# Mutating a nanobody against a polymerase nucleotidyl transferase domain

The target is a polymerase nucleotidyl transferase domain-containing protein from an Alphaproteobacteria bacterium.

Target sequence: MTLLNHIATHQKELLALAARYGVSNIRVVGSVARREEREDSDIDLLVDFDVSVAGGLAIGGFQYDASELLGRRVDIIMSGGKIRPRIMEQFMMDAVPINDGGVG

Starting nanobody, numbered sequentially along the chain: QVQLQESGGGLVQAGGSLRLSCAASGSTDPPSIMGWYRQAPGKLRELVAAIAIDGSTEYADSVKGRFTISRDNAKNTVYLQMNSLKAEDTAVYYCNAEYERGYRNLFYWGQGTQVTVSS

All structures and effects here are computed predictions, with no experimental confirmation.

## Ala52 to Leu and Arg104 to His

The binder's Ala52, in CDR2, grazes target Leu57, while Arg104, in CDR3, forms a salt bridge with target Asp44 and rests against Asp75 and Ile77. The mutant's predicted interface is less stable than that of the starting design, our first reference.

Leu52 packs against Leu57, but His104 offers Asp44 only a hydrogen bond. Losing the charge pair may outweigh the added packing, though the mutations are not separated.

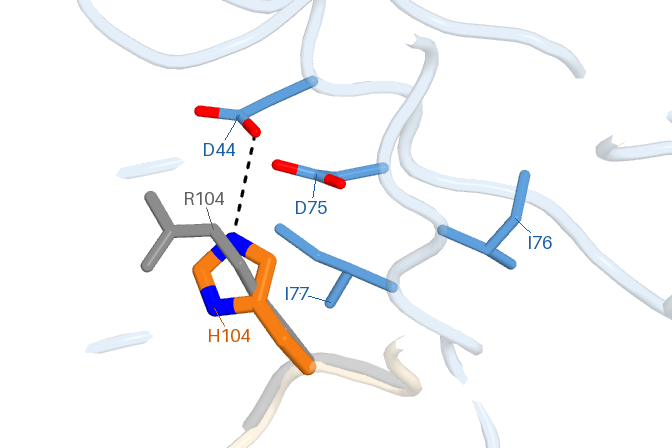
Arg104 to His beside target Asp44, Asp75 and Ile77, with the old side chain gray, the new one orange and target residues blue. Only one of the repeated predictions is pictured each time, with dashes for its possible hydrogen bonds; the text follows the consensus of the predictions, so the two can differ.

## Tyr103 to Gln

Tyr103, in CDR3, lies against a hydrophobic patch of target Ile77, Ile83, Ile87 and Phe91. Gln is predicted to make the nanobody bind worse.

It gains a hydrogen bond to the target's Arg84 backbone but loses Ile77. A polar amide is probably a poor cover for this greasy surface.

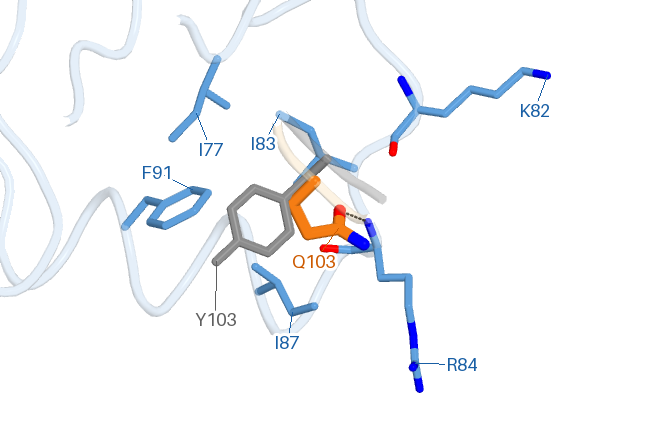
Tyr103 to Gln with target Ile77, Ile83, Arg84, Ile87 and Phe91.

## Glu98 to Gln

Glu98, in CDR3, only brushes target Ile59. This mutant is expected to bind more avidly and becomes the reference.

Gln98 is just as peripheral, although the binder's Asn105 gains a hydrogen bond to the target's Ile76 backbone. Removing a negative charge near a hydrophobic residue may help, but the contacts do not settle the cause.

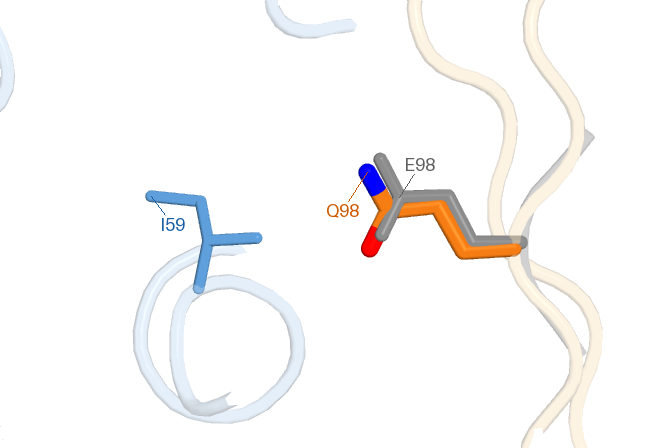
Glu98 to Gln beside target Ile59.

## Ile33 to Glu

Ile33, in CDR1, sits against target Leu57. With Glu, the prediction is a worse binder.

Glu33 still reaches Leu57, so the likely problem is chemistry: a carboxylate gives up water next to a side chain that cannot hydrogen-bond with it.

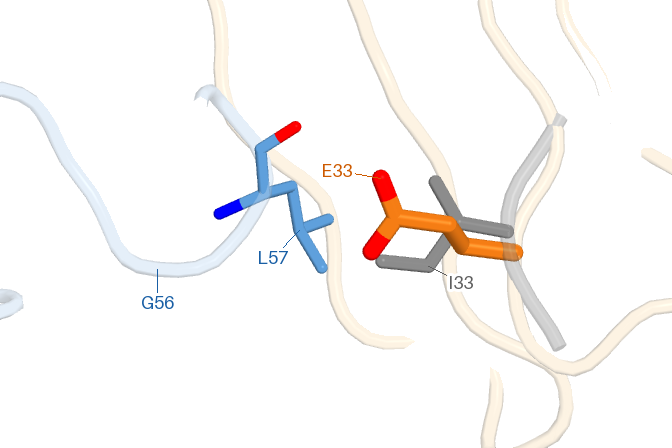
Ile33 to Glu near target Gly56 and Leu57.

## Asn105 to Leu and Leu106 to Val

In CDR3, Asn105 hydrogen-bonds to the backbone of target Ile76 through both its main chain and side chain, and Leu106 skims target Arg73 and Asp75. The modelled grip tightens, and both mutations join Gln98 in the reference.

Leu105 keeps the main-chain bond and packs against Ile76 and Met78, while Val106 stays marginal. Hydrophobic contact along this target strand is a plausible explanation, though either mutation could contribute.

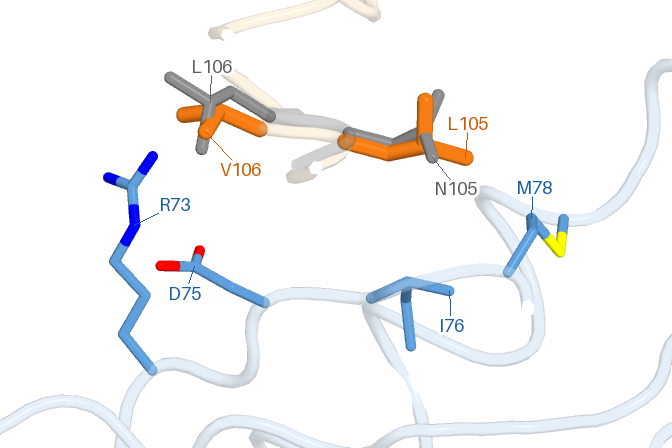
Asn105 to Leu and Leu106 to Val with target Arg73, Asp75, Ile76 and Met78.

## Tyr103 to Asp and Phe107 to Ile

Tyr103 now covers target Ile77, Ile87 and Phe91. Phe107, also in CDR3, nestles among target Ile59, Gly60, Gln63 and Ile76, with its backbone bonded to Arg73. Under these mutations, predicted binding is far worse.

Asp103 loses Ile77 and Phe91, and Ile107 keeps only Gln63 and the backbone bond. Charge on the hydrophobic patch and the missing ring could both hurt.

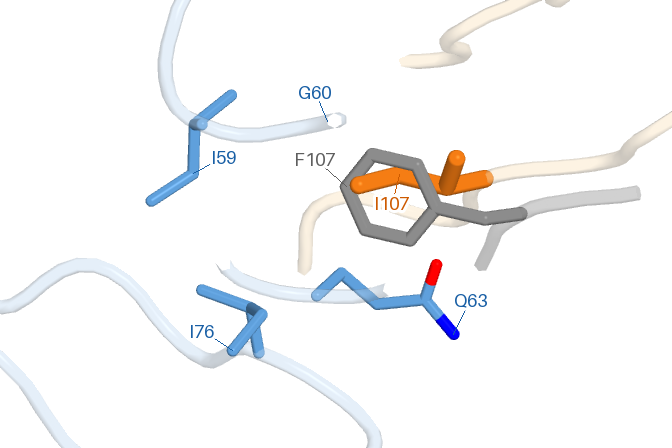
Phe107 to Ile with target Ile59, Gly60, Gln63 and Ile76.

## Gln98 to His and Leu105 to Asn

Gln98 lightly touches target Ile59, and Leu105 lies on Ile76 and Met78. The computed interface is less stable after this pair.

His98 stays peripheral. Asn105 regains its extra hydrogen bond but loses Met78, and the binder's Arg104 slips off Ile77. The lost packing may matter more than the bond, though His98 could share the blame.

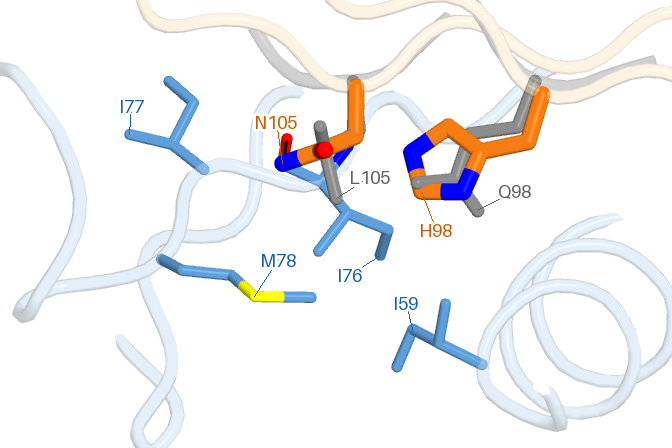
Leu105 to Asn and Gln98 to His near target Ile59, Ile76 and Met78.

## Val106 to Asn

Val106 makes only glancing contact with target Arg73 and Asp75. Asn here is predicted to weaken binding.

It hydrogen-bonds to Asp75, but the binder's Arg104 stops packing against that residue and Trp109 leaves target Gly60. The new bond seems to come at its neighbors' expense.

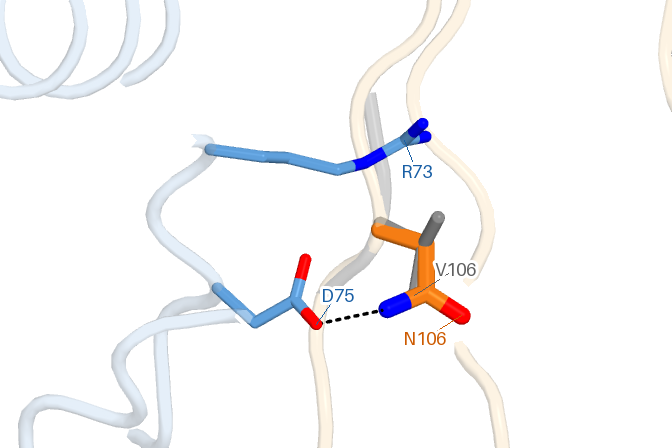
Val106 to Asn beside target Arg73 and Asp75.

## Thr57 to Val and Leu105 to Phe

The binder's Thr57, in CDR2, grazes the target's Leu57, while Leu105 spans target Ile76 and Met78. The mutant is expected to bind less avidly than the reference.

Val57 remains at the margin. Phe105 keeps the backbone bond and Met78 but no longer packs against Ile76, suggesting that a flat ring fits less well than branched Leu.

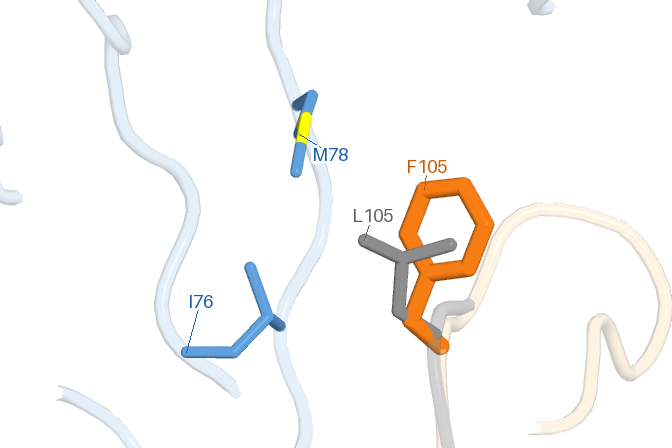
Leu105 to Phe with target Ile76 and Met78.

## Leu105 to Trp and Phe107 to Tyr

Leu105 rests on target Ile76 and Met78, and Phe107 on Ile59, Gly60, Gln63 and Ile76. The predicted result is a much worse binder.

Tyr107 preserves the contacts of Phe, whereas Trp105 loses its packing against Ile76. Bulk at 105 is a suspect, but the added hydroxyl at 107 may also be costly.

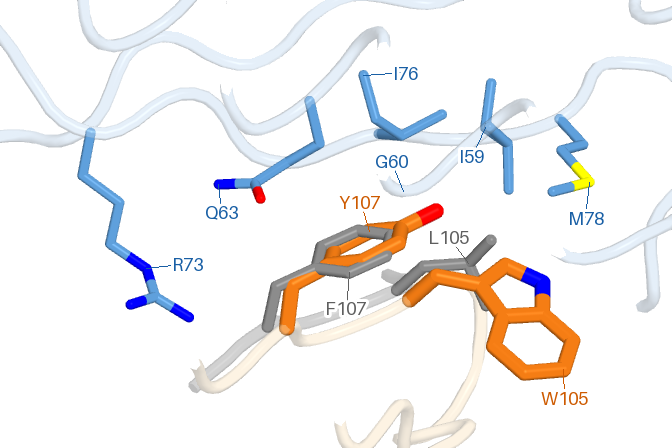
Phe107 to Tyr and Leu105 to Trp with target Ile59, Gly60, Gln63, Ile76 and Met78.

## Leu105 to Thr

This mutant changes only Leu105, the partner of target Ile76 and Met78. Its modelled grip is far looser.

Thr105 keeps the backbone bond but packs against neither residue, probably because it is too short and polar. With no other mutation present, this is the clearest evidence that the side chain at 105 matters.

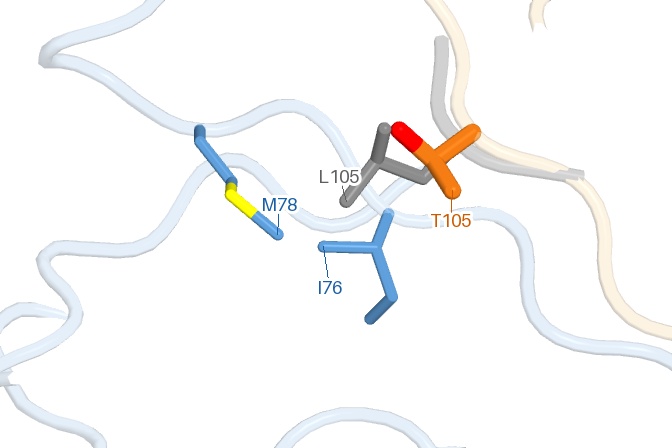
Leu105 to Thr with target Ile76 and Met78.

## Ile33 to Val

Ile33 leans on target Leu57. Under this mutation, predicted binding is essentially unaffected, and the reference keeps Ile.

The shorter Val only just reaches Leu57. Read alongside Glu33, this suggests that staying nonpolar matters more here than close packing.

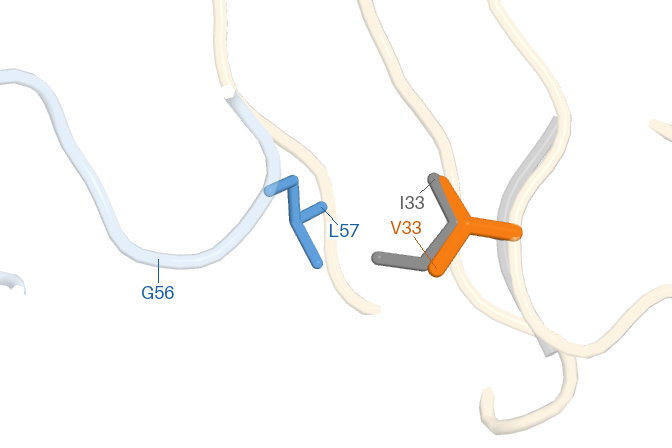
Ile33 to Val near target Gly56 and Leu57.

## Arg104 to Leu

Arg104 pairs with target Asp44 and lies along Asp75 and Ile77. The interface is predicted to be less stable with Leu.

Leu104 retains only Ile77, and a new framework contact between binder Leu44 and target Arg20 does not compensate. This acidic corner of the target appears to favor a long, positive side chain.

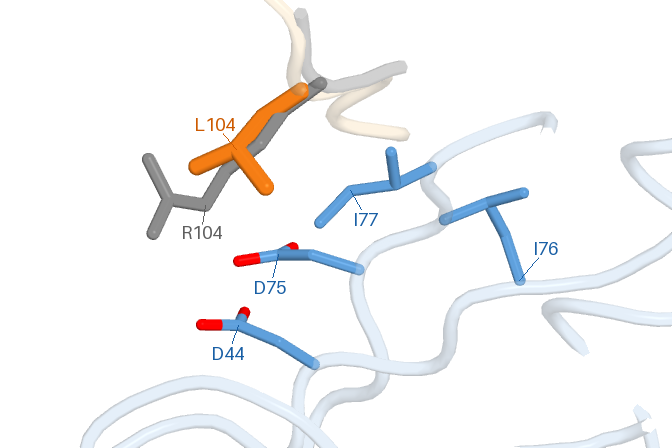
Arg104 to Leu with target Asp44, Asp75 and Ile77.

## Tyr103 to Val

Tyr103 contacts target Ile77, Ile87 and Phe91. With Val, the nanobody is predicted to bind about as well, and Tyr stays.

Val103 holds Ile77 and Phe91 and trades Ile87 for Ile83. A ring seems dispensable if a nonpolar side chain still reaches Ile77, which Gln and Asp did not.

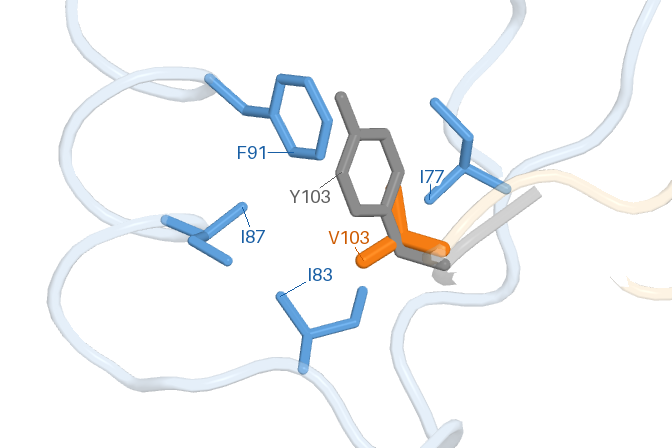
Tyr103 to Val with target Ile77, Ile83, Ile87 and Phe91.

## Ile33 to Trp and Arg104 to His

Ile33 meets target Leu57, and Arg104 makes the salt bridge to target Asp44. This mutant is expected to bind far less avidly.

His104 loses Asp44 entirely. Trp33 spreads onto target Gly56, while the binder's Glu58 loses its packing there and its hydrogen bond to the Leu57 backbone. Crowding may compound the missing charge.

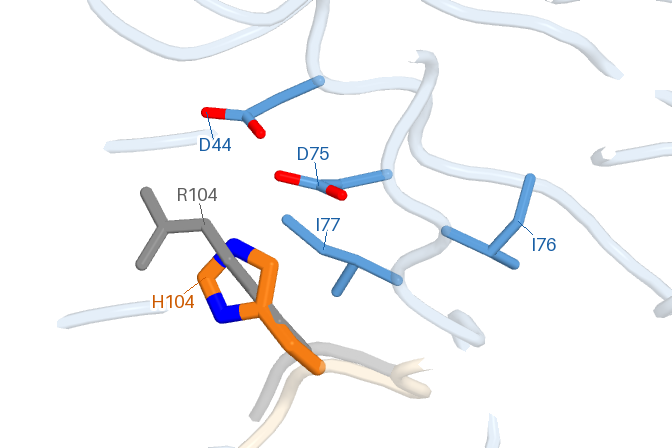
Arg104 to His with target Asp44, Asp75 and Ile77.

## Ser56 to Asp

The binder's Ser56, in CDR2, sits at the fringe of target Leu57. The prediction is no real change in binding, so Ser stays.

Asp56 is equally remote, and its charge probably remains in water.

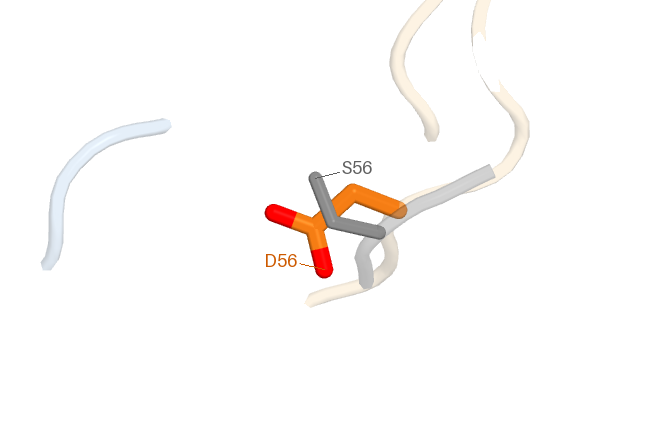
Ser56 to Asp, with no target residue close enough to be drawn.

## Tyr103 to Gln and Leu105 to Tyr

Tyr103 covers target Ile77, Ile87 and Phe91, and Leu105 covers Ile76 and Met78. The double mutant's computed grip is much weaker.

Gln103, already unfavorable alone, again loses Ile77. Tyr105, like the other rings, stops packing against Ile76. Both losses fall on the same target strand and may add up.

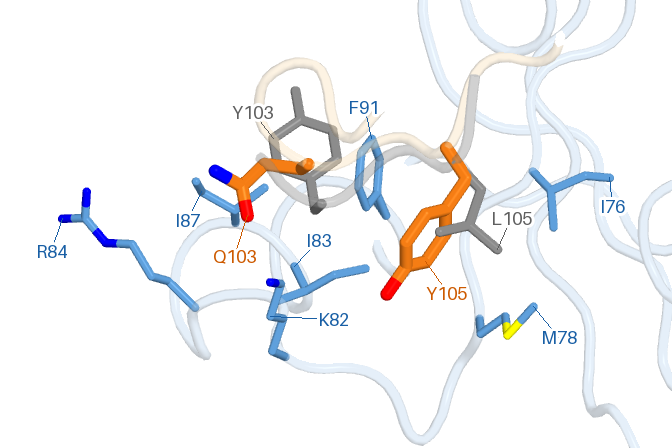
Tyr103 to Gln and Leu105 to Tyr with target Ile76, Met78, Ile83, Ile87 and Phe91.

## Tyr103 to Leu and Val106 to Tyr

Tyr103 occupies the target's patch of Ile77, Ile87 and Phe91, while Val106 skims Arg73 and Asp75. Under this pair, predicted binding is far worse.

Leu103 moves to target Pro85 and Met88 and makes a backbone bond with Met78, and Tyr106 finds no lasting contact. The loop appears to shift off the patch, and either mutation could be responsible.

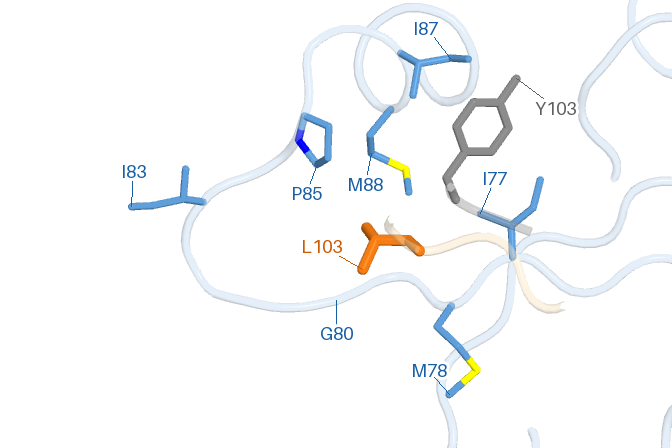
Tyr103 to Leu with target Ile77, Met78, Pro85, Ile87 and Met88.

## Ser56 to Arg and Gln98 to Lys

The binder's Ser56 and Gln98 brush target Leu57 and Ile59, respectively. The modelled interface is less stable after these mutations.

Arg56 stays marginal, and Lys98 has no consistent target partner. Both add positive charge, but such sparse contacts do not explain the decline.

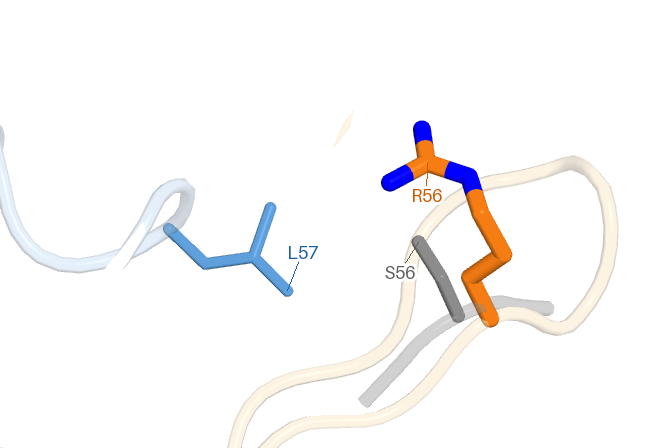
Ser56 to Arg near target Leu57.

## What this target wants from a binder

The best design carries Glu98 to Gln, Asn105 to Leu and Leu106 to Val. It is predicted to bind far better than the start, through a confidently modelled interface.

Final sequence: QVQLQESGGGLVQAGGSLRLSCAASGSTDPPSIMGWYRQAPGKLRELVAAIAIDGSTEYADSVKGRFTISRDNAKNTVYLQMNSLKAEDTAVYYCNAQYERGYRLVFYWGQGTQVTVSS

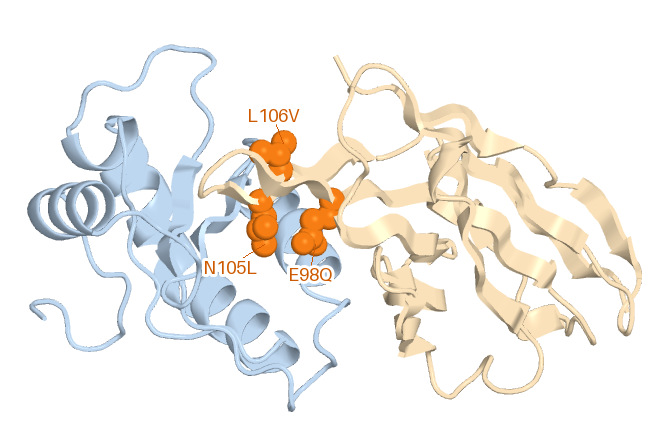
The final complex, with the target pale blue, the binder pale orange and side chains that differ from the start as orange spheres.

The predictions favor a CDR3 that follows the target strand from Asp75 to Met78. Position 103 suits a nonpolar contact with Ile77 and Phe91, from Tyr or Val. Position 104 favors Arg, paired with Asp44, and 105 favors Leu, which reaches both Ile76 and Met78. Phe107 fills the space by Ile59 and Gly60, though it was never changed alone. At the edges, the binder does well with Gln98, Val106, and Ile or Val at 33.

The rest of the interface was never mutated. The binder's Ala50 and Glu58 meet the loop around target Leu57, while framework residues Tyr37, Arg45, Leu47 and Trp109 cover the target from Ala58 to Tyr64.

The predictions argue against Glu at 33, Gln at 103, losing the charge at 104, and rings or short polar side chains at 105. They also discourage trading established packing for a new hydrogen bond.